Student: What does the starting design look like, and how does it sit? The target is a PqqD family protein from Treponema, and the design is a 71-residue minibinder.

Target: MKEKTKKLPANYMDIVFVRSGDSPWRLREDGLVEVDMENRGFFNAVAQKFFKRPRISHIALDKYGTKVWLALDGQSTVNDVLQKMKEAFPDESEKMLNRVVHFLNTLEIHKFVVRQ

Starting design: DKKALKKALRKFSKEELEEKISKLKSMRLNLFFFASADDDGKVNLTFDGAEKINEIIEEILEPFYEVLEEQ

Tutor: The binder lays a strand along target residues H58 to D62, joined by backbone hydrogen bonds. Binder L45 and F47 rest against largely hydrophobic surfaces around target F103, while the binder's second helix reaches target M37, A47, I109 and H110. All structures and binding effects here are computed, judged from a predicted interface rather than measured.

Student: Each trial builds on the best design so far, the parent sequence. What does the edit T46R do?

Tutor: The modelled interaction gets weaker. Binder T46 sits in a loop against target D62. Arginine might seem a natural partner for that aspartate, but the variant cannot be placed reliably, so nothing shows a salt bridge forming.

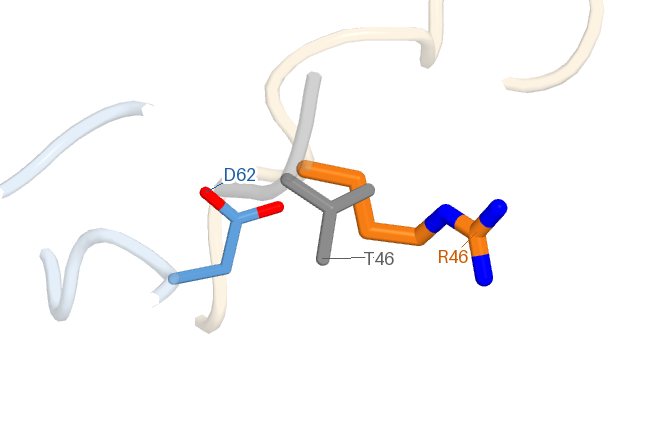
Binder edit T46R beside target D62, with the old side chain gray, the new one orange and target residues blue. The close-ups each come from a single predicted structure, whose polar contacts are dashed; the text follows the consensus of the predictions, so the two can differ.

Student: And L45F, in the strand?

Tutor: It is predicted to diminish binding. The leucine nestles among target I59, L61, F103 and T106, while its backbone bonds to target A60 and D62. The variant's position is uncertain, but a rigid aromatic ring may fit that space poorly.

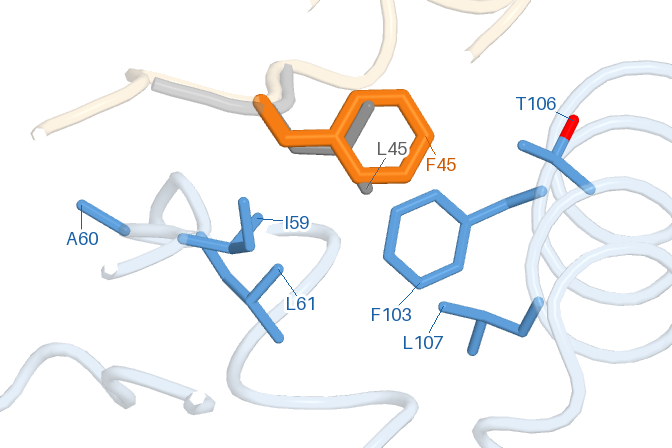
L45F among target I59, L61, F103 and T106.

Student: What about A37P+L45M?

Tutor: Predicted binding drops, and no dependable arrangement emerges. Binder A37, in a loop, makes a backbone hydrogen bond to target R53. Proline could distort that loop, and methionine could fill the leucine's site less neatly, but the effects cannot be separated.

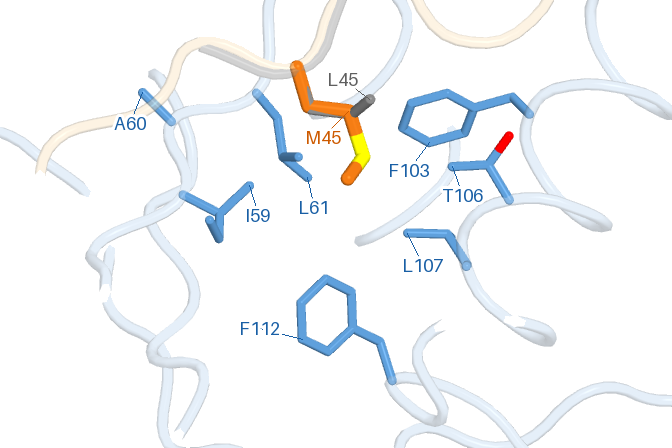
L45M with target I59, L61, F103 and T106.

Student: How does N44L fare?

Tutor: The modelled interaction is essentially unchanged, so the parent sequence stays. On the binder strand, N44 only grazes target A60, whereas leucine lies against both A60 and D62. Elsewhere, binder K42 gains a salt bridge to target E34, and binder M27 loses contact with target F43. These changes may offset one another.

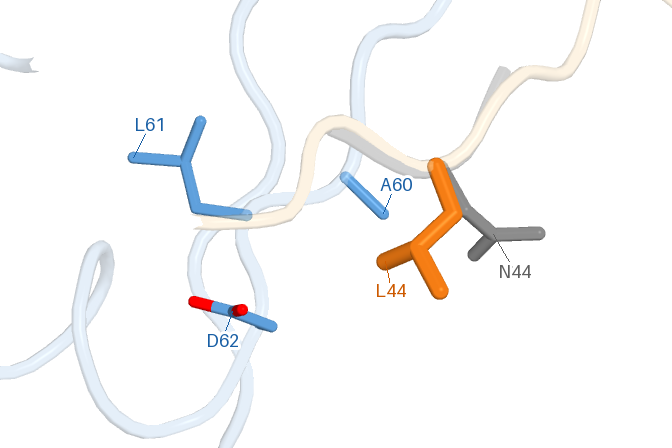
N44L next to target A60, L61 and D62.

Student: What happens with D40N+L45V?

Tutor: The pair is expected to diminish binding. Binder D40 is a loop residue that just brushes target P54 and H58, and asparagine removes its charge. Valine may be too short to reach the leucine's partners. With two edits and no trustworthy placement, that remains a guess.

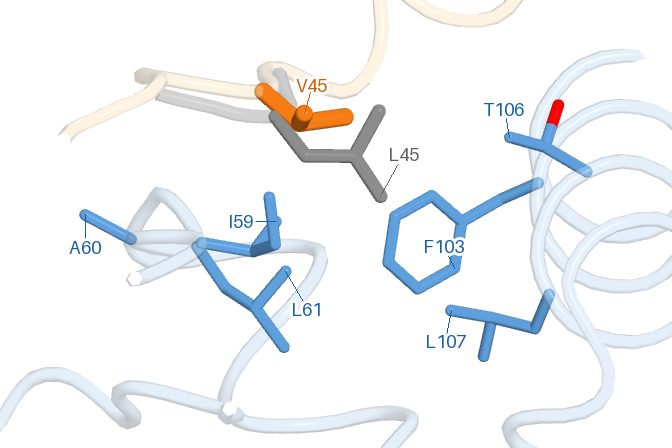
L45V amid target I59, L61, F103 and T106.

Student: And F34E+T46N?

Tutor: Here the modelled interaction weakens, leaving the new contacts unresolved. Binder F34, on the second helix, leans on target A47 and R53, and glutamate replaces its broad nonpolar face with a charge. Losing the threonine against target D62 could also contribute.

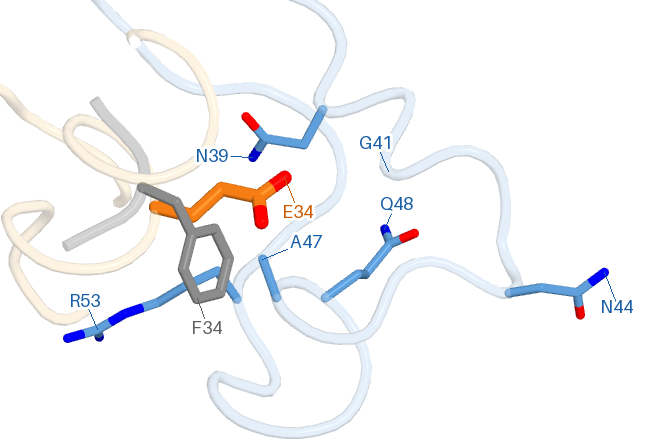
F34E near target N44, A47, Q48 and R53.

Student: What does F47Y do?

Tutor: It diminishes predicted binding. At the start of the binder's third helix, F47 is surrounded by target Y64, G65, V68, M85, R99, V100 and F103, with a backbone hydrogen bond to target D62. Tyrosine adds only a hydroxyl, yet the complex becomes uncertain. Perhaps this mostly nonpolar pocket cannot accommodate a polar group.

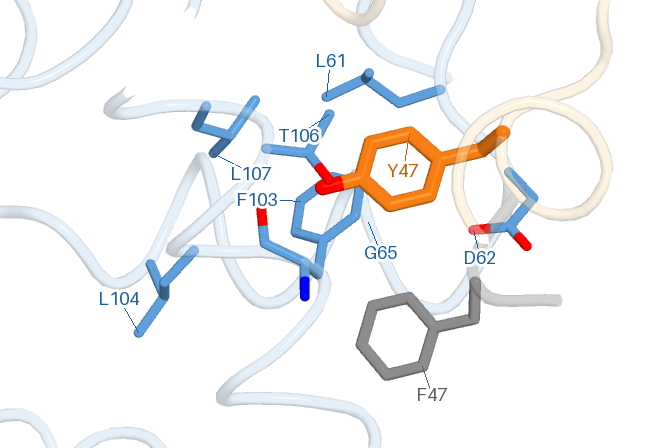
F47Y laid onto the parent sequence's pose, with target L61, D62, G65 and F103.

Student: And F47D at the same position?

Tutor: The modelled interaction gets weaker again, with no clear docking position. Aspartate removes the ring and would put a charge where it is probably costly to shed water. Both substitutions fit a pocket that prefers a nonpolar occupant.

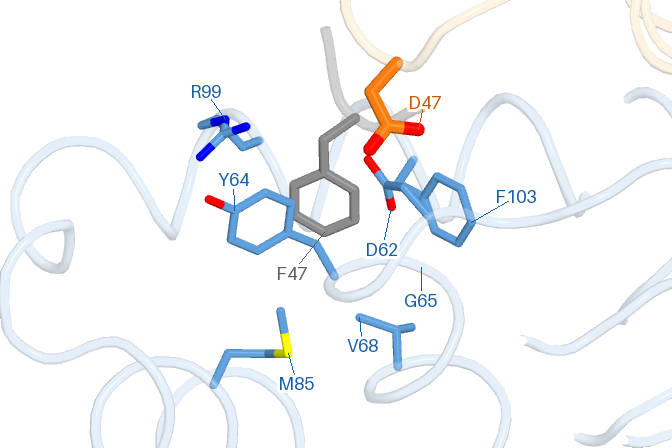
F47D laid onto the parent sequence's pose, with target Y64, V68, M85, R99 and F103.

Student: What comes of L45I+N54Y?

Tutor: Binding is predicted to fall. Binder N54, on the third helix, rests against target H102 and hydrogen bonds to its backbone and to target T106. Tyrosine is much bulkier, while isoleucine branches closer to the backbone than leucine. Either could disturb the fit, and the variant's structure is too uncertain to say which.

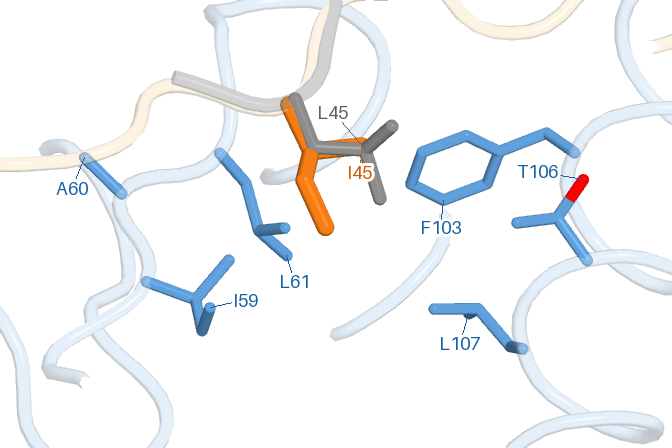
L45I beside target I59, L61, F103 and T106.

Student: How about L31A?

Tutor: The modelled interaction gets much stronger, and this becomes the parent sequence. Position 31 lies on the binder's second helix, where neither leucine nor alanine keeps a consistent contact with the target, so contacts don't explain the gain. Possibly a small, helix-friendly side chain lets that helix settle better.

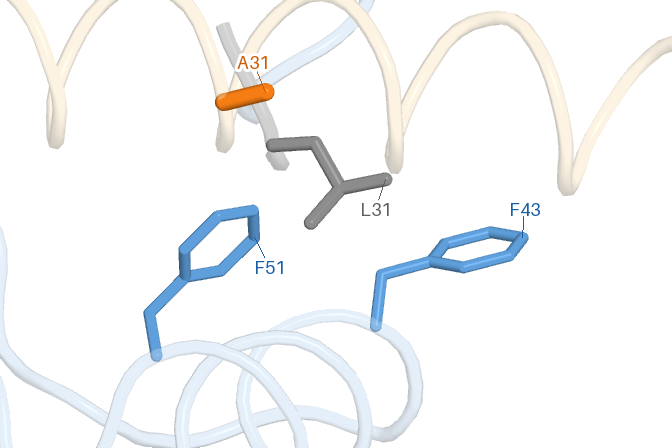
L31A with target F43 and F51.

Student: With A31 carried forward, what does N30I do?

Tutor: It is predicted to diminish binding sharply. In the parent sequence, binder N30 hydrogen bonds to target H110 from the second helix. Isoleucine's side chain cannot make that bond, a plausible cause, although its own contacts cannot be pinned down.

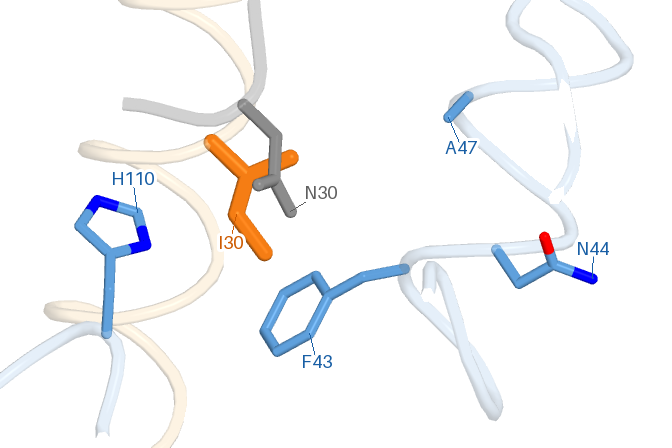
N30I near target F43, N44, A47 and H110.

Student: And N54I?

Tutor: Predicted binding holds about level, and the edit is not kept. In this parent sequence, binder N54 hydrogen bonds to target N105, T106 and the backbone of H102. Isoleucine lies against those same residues, while binder L45 loses its contact with target T106. Nonpolar contact apparently can stand in for the hydrogen bonds here.

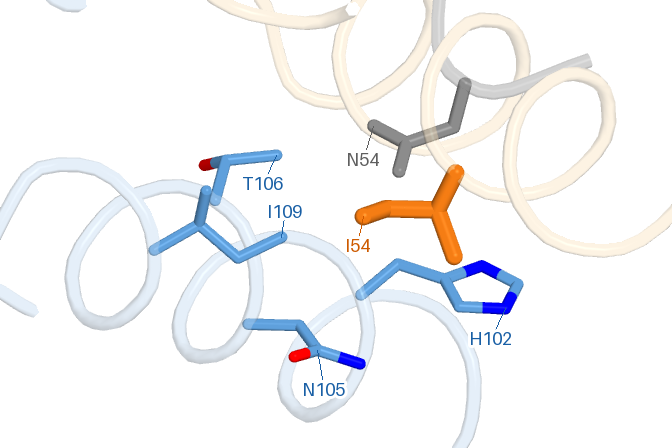
N54I facing target H102, N105, T106 and I109.

Student: What is the effect of N44T?

Tutor: The modelled interaction weakens. The asparagine skims target A60, and threonine only skims A60 and D62, while binder L45 loses contact with target I59. Threonine usually suits strands, but here it may shift its neighbor without adding the contact that leucine offers at position 44.

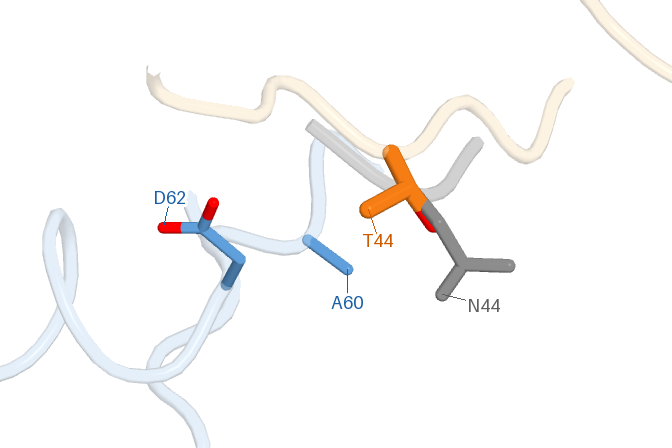
N44T alongside target A60 and D62.

Student: What about L45I+I57V?

Tutor: Predicted binding falls steeply, and the binder has no reliable placement. Binder I57, on the third helix, makes only glancing contact with target I109, and valine shortens it. The well-surrounded L45 is the likelier cause, since every trial changing it fares worse, but isoleucine there is never tested alone.

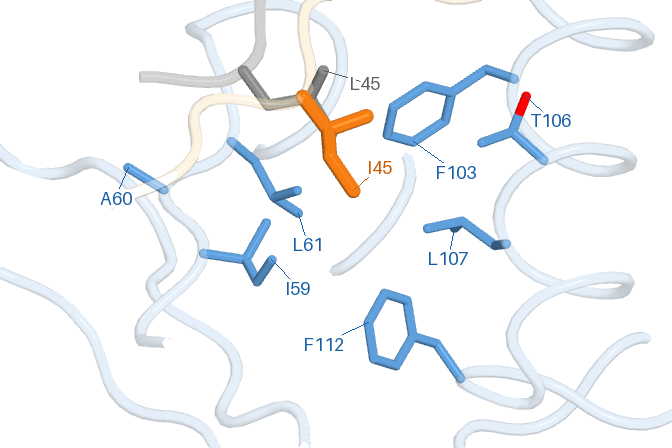
L45I surrounded by target I59, L61, F103 and T106.

Student: How does A31G turn out?

Tutor: The modelled interaction gets far weaker. Binder A31 has no lasting target contact to lose, and the glycine variant cannot be positioned with confidence. Glycine's flexibility tends to destabilize helices, so alanine may offer helical support without leucine's bulk.

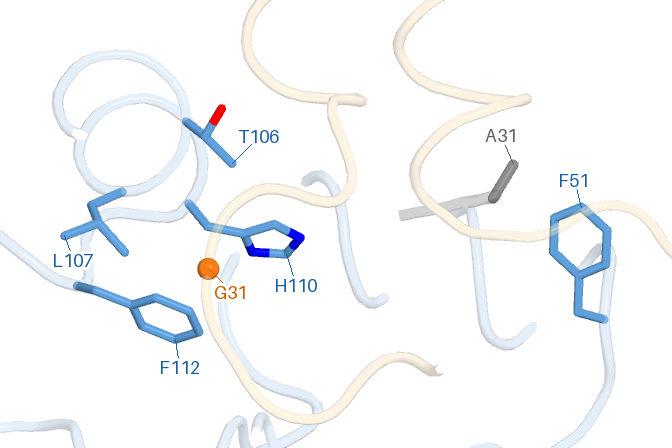
A31G laid onto the parent sequence's pose, with target F51, T106, L107, H110 and F112.

Student: And S26L+E58D?

Tutor: Together they are predicted to boost binding greatly, and both enter the parent sequence. On the second helix, binder S26 hardly reaches target I109, whereas leucine settles against I109 and H110. On the third, binder E58 has no stable target contact, and aspartate just brushes target T5. The added hydrophobic contact is an appealing explanation, but neither edit is isolated.

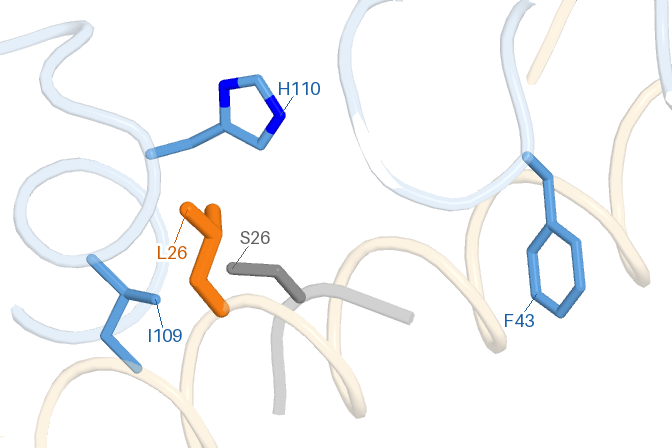
S26L with target F43, I109 and H110.

Student: Which design comes out best overall?

Tutor: The one carrying S26L+L31A+E58D. Its modelled interaction is far stronger than the starting design's, and its interface is confidently predicted.

Final design: DKKALKKALRKFSKEELEEKISKLKLMRLNAFFFASADDDGKVNLTFDGAEKINEIIDEILEPFYEVLEEQ

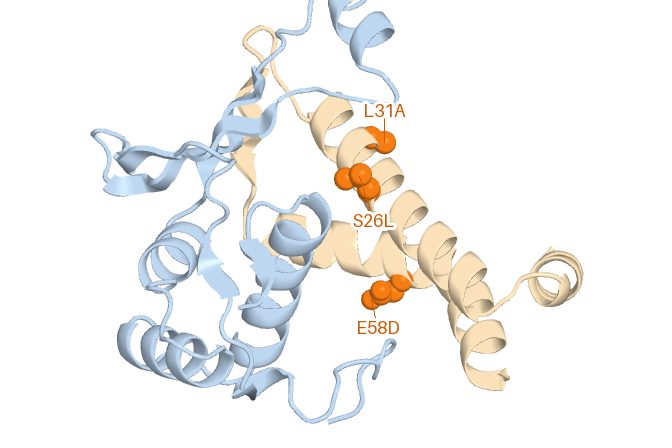
The whole final complex, with the target pale blue, the binder pale orange and the side chains of S26L+L31A+E58D as orange spheres.

Student: So what does this target want from a binder?

Tutor: The predictions favor a strand whose backbone, at binder G41, V43 and L45, pairs with target H58 and A60, together with two hydrophobic anchors. Binder position 45 suits leucine, against target I59, L61, F103 and T106. Position 47 suits phenylalanine, in the pocket lined by target Y64, V68, M85 and F103. Beside them, binder T46 meets target D62, and binder D48 forms a salt bridge with target R99.

On the binder's second helix, they favor nonpolar L26, L29 and F33 around the target's I109 and H110 patch, F34 against target A47 and F51, a hydrogen-bonding asparagine at 30, and alanine at 31. The support for L26 comes only in combination with D58. Binder positions 44 and 54 tolerate leucine and isoleucine respectively, without predicted gain.

The binder edits they disfavor are a polar group at 47, phenylalanine at 45, arginine at 46, threonine at 44, isoleucine at 30, and glycine or a return to leucine at 31. Other replacements for L45, and a charge at 34, also look risky, though that evidence comes only from paired edits.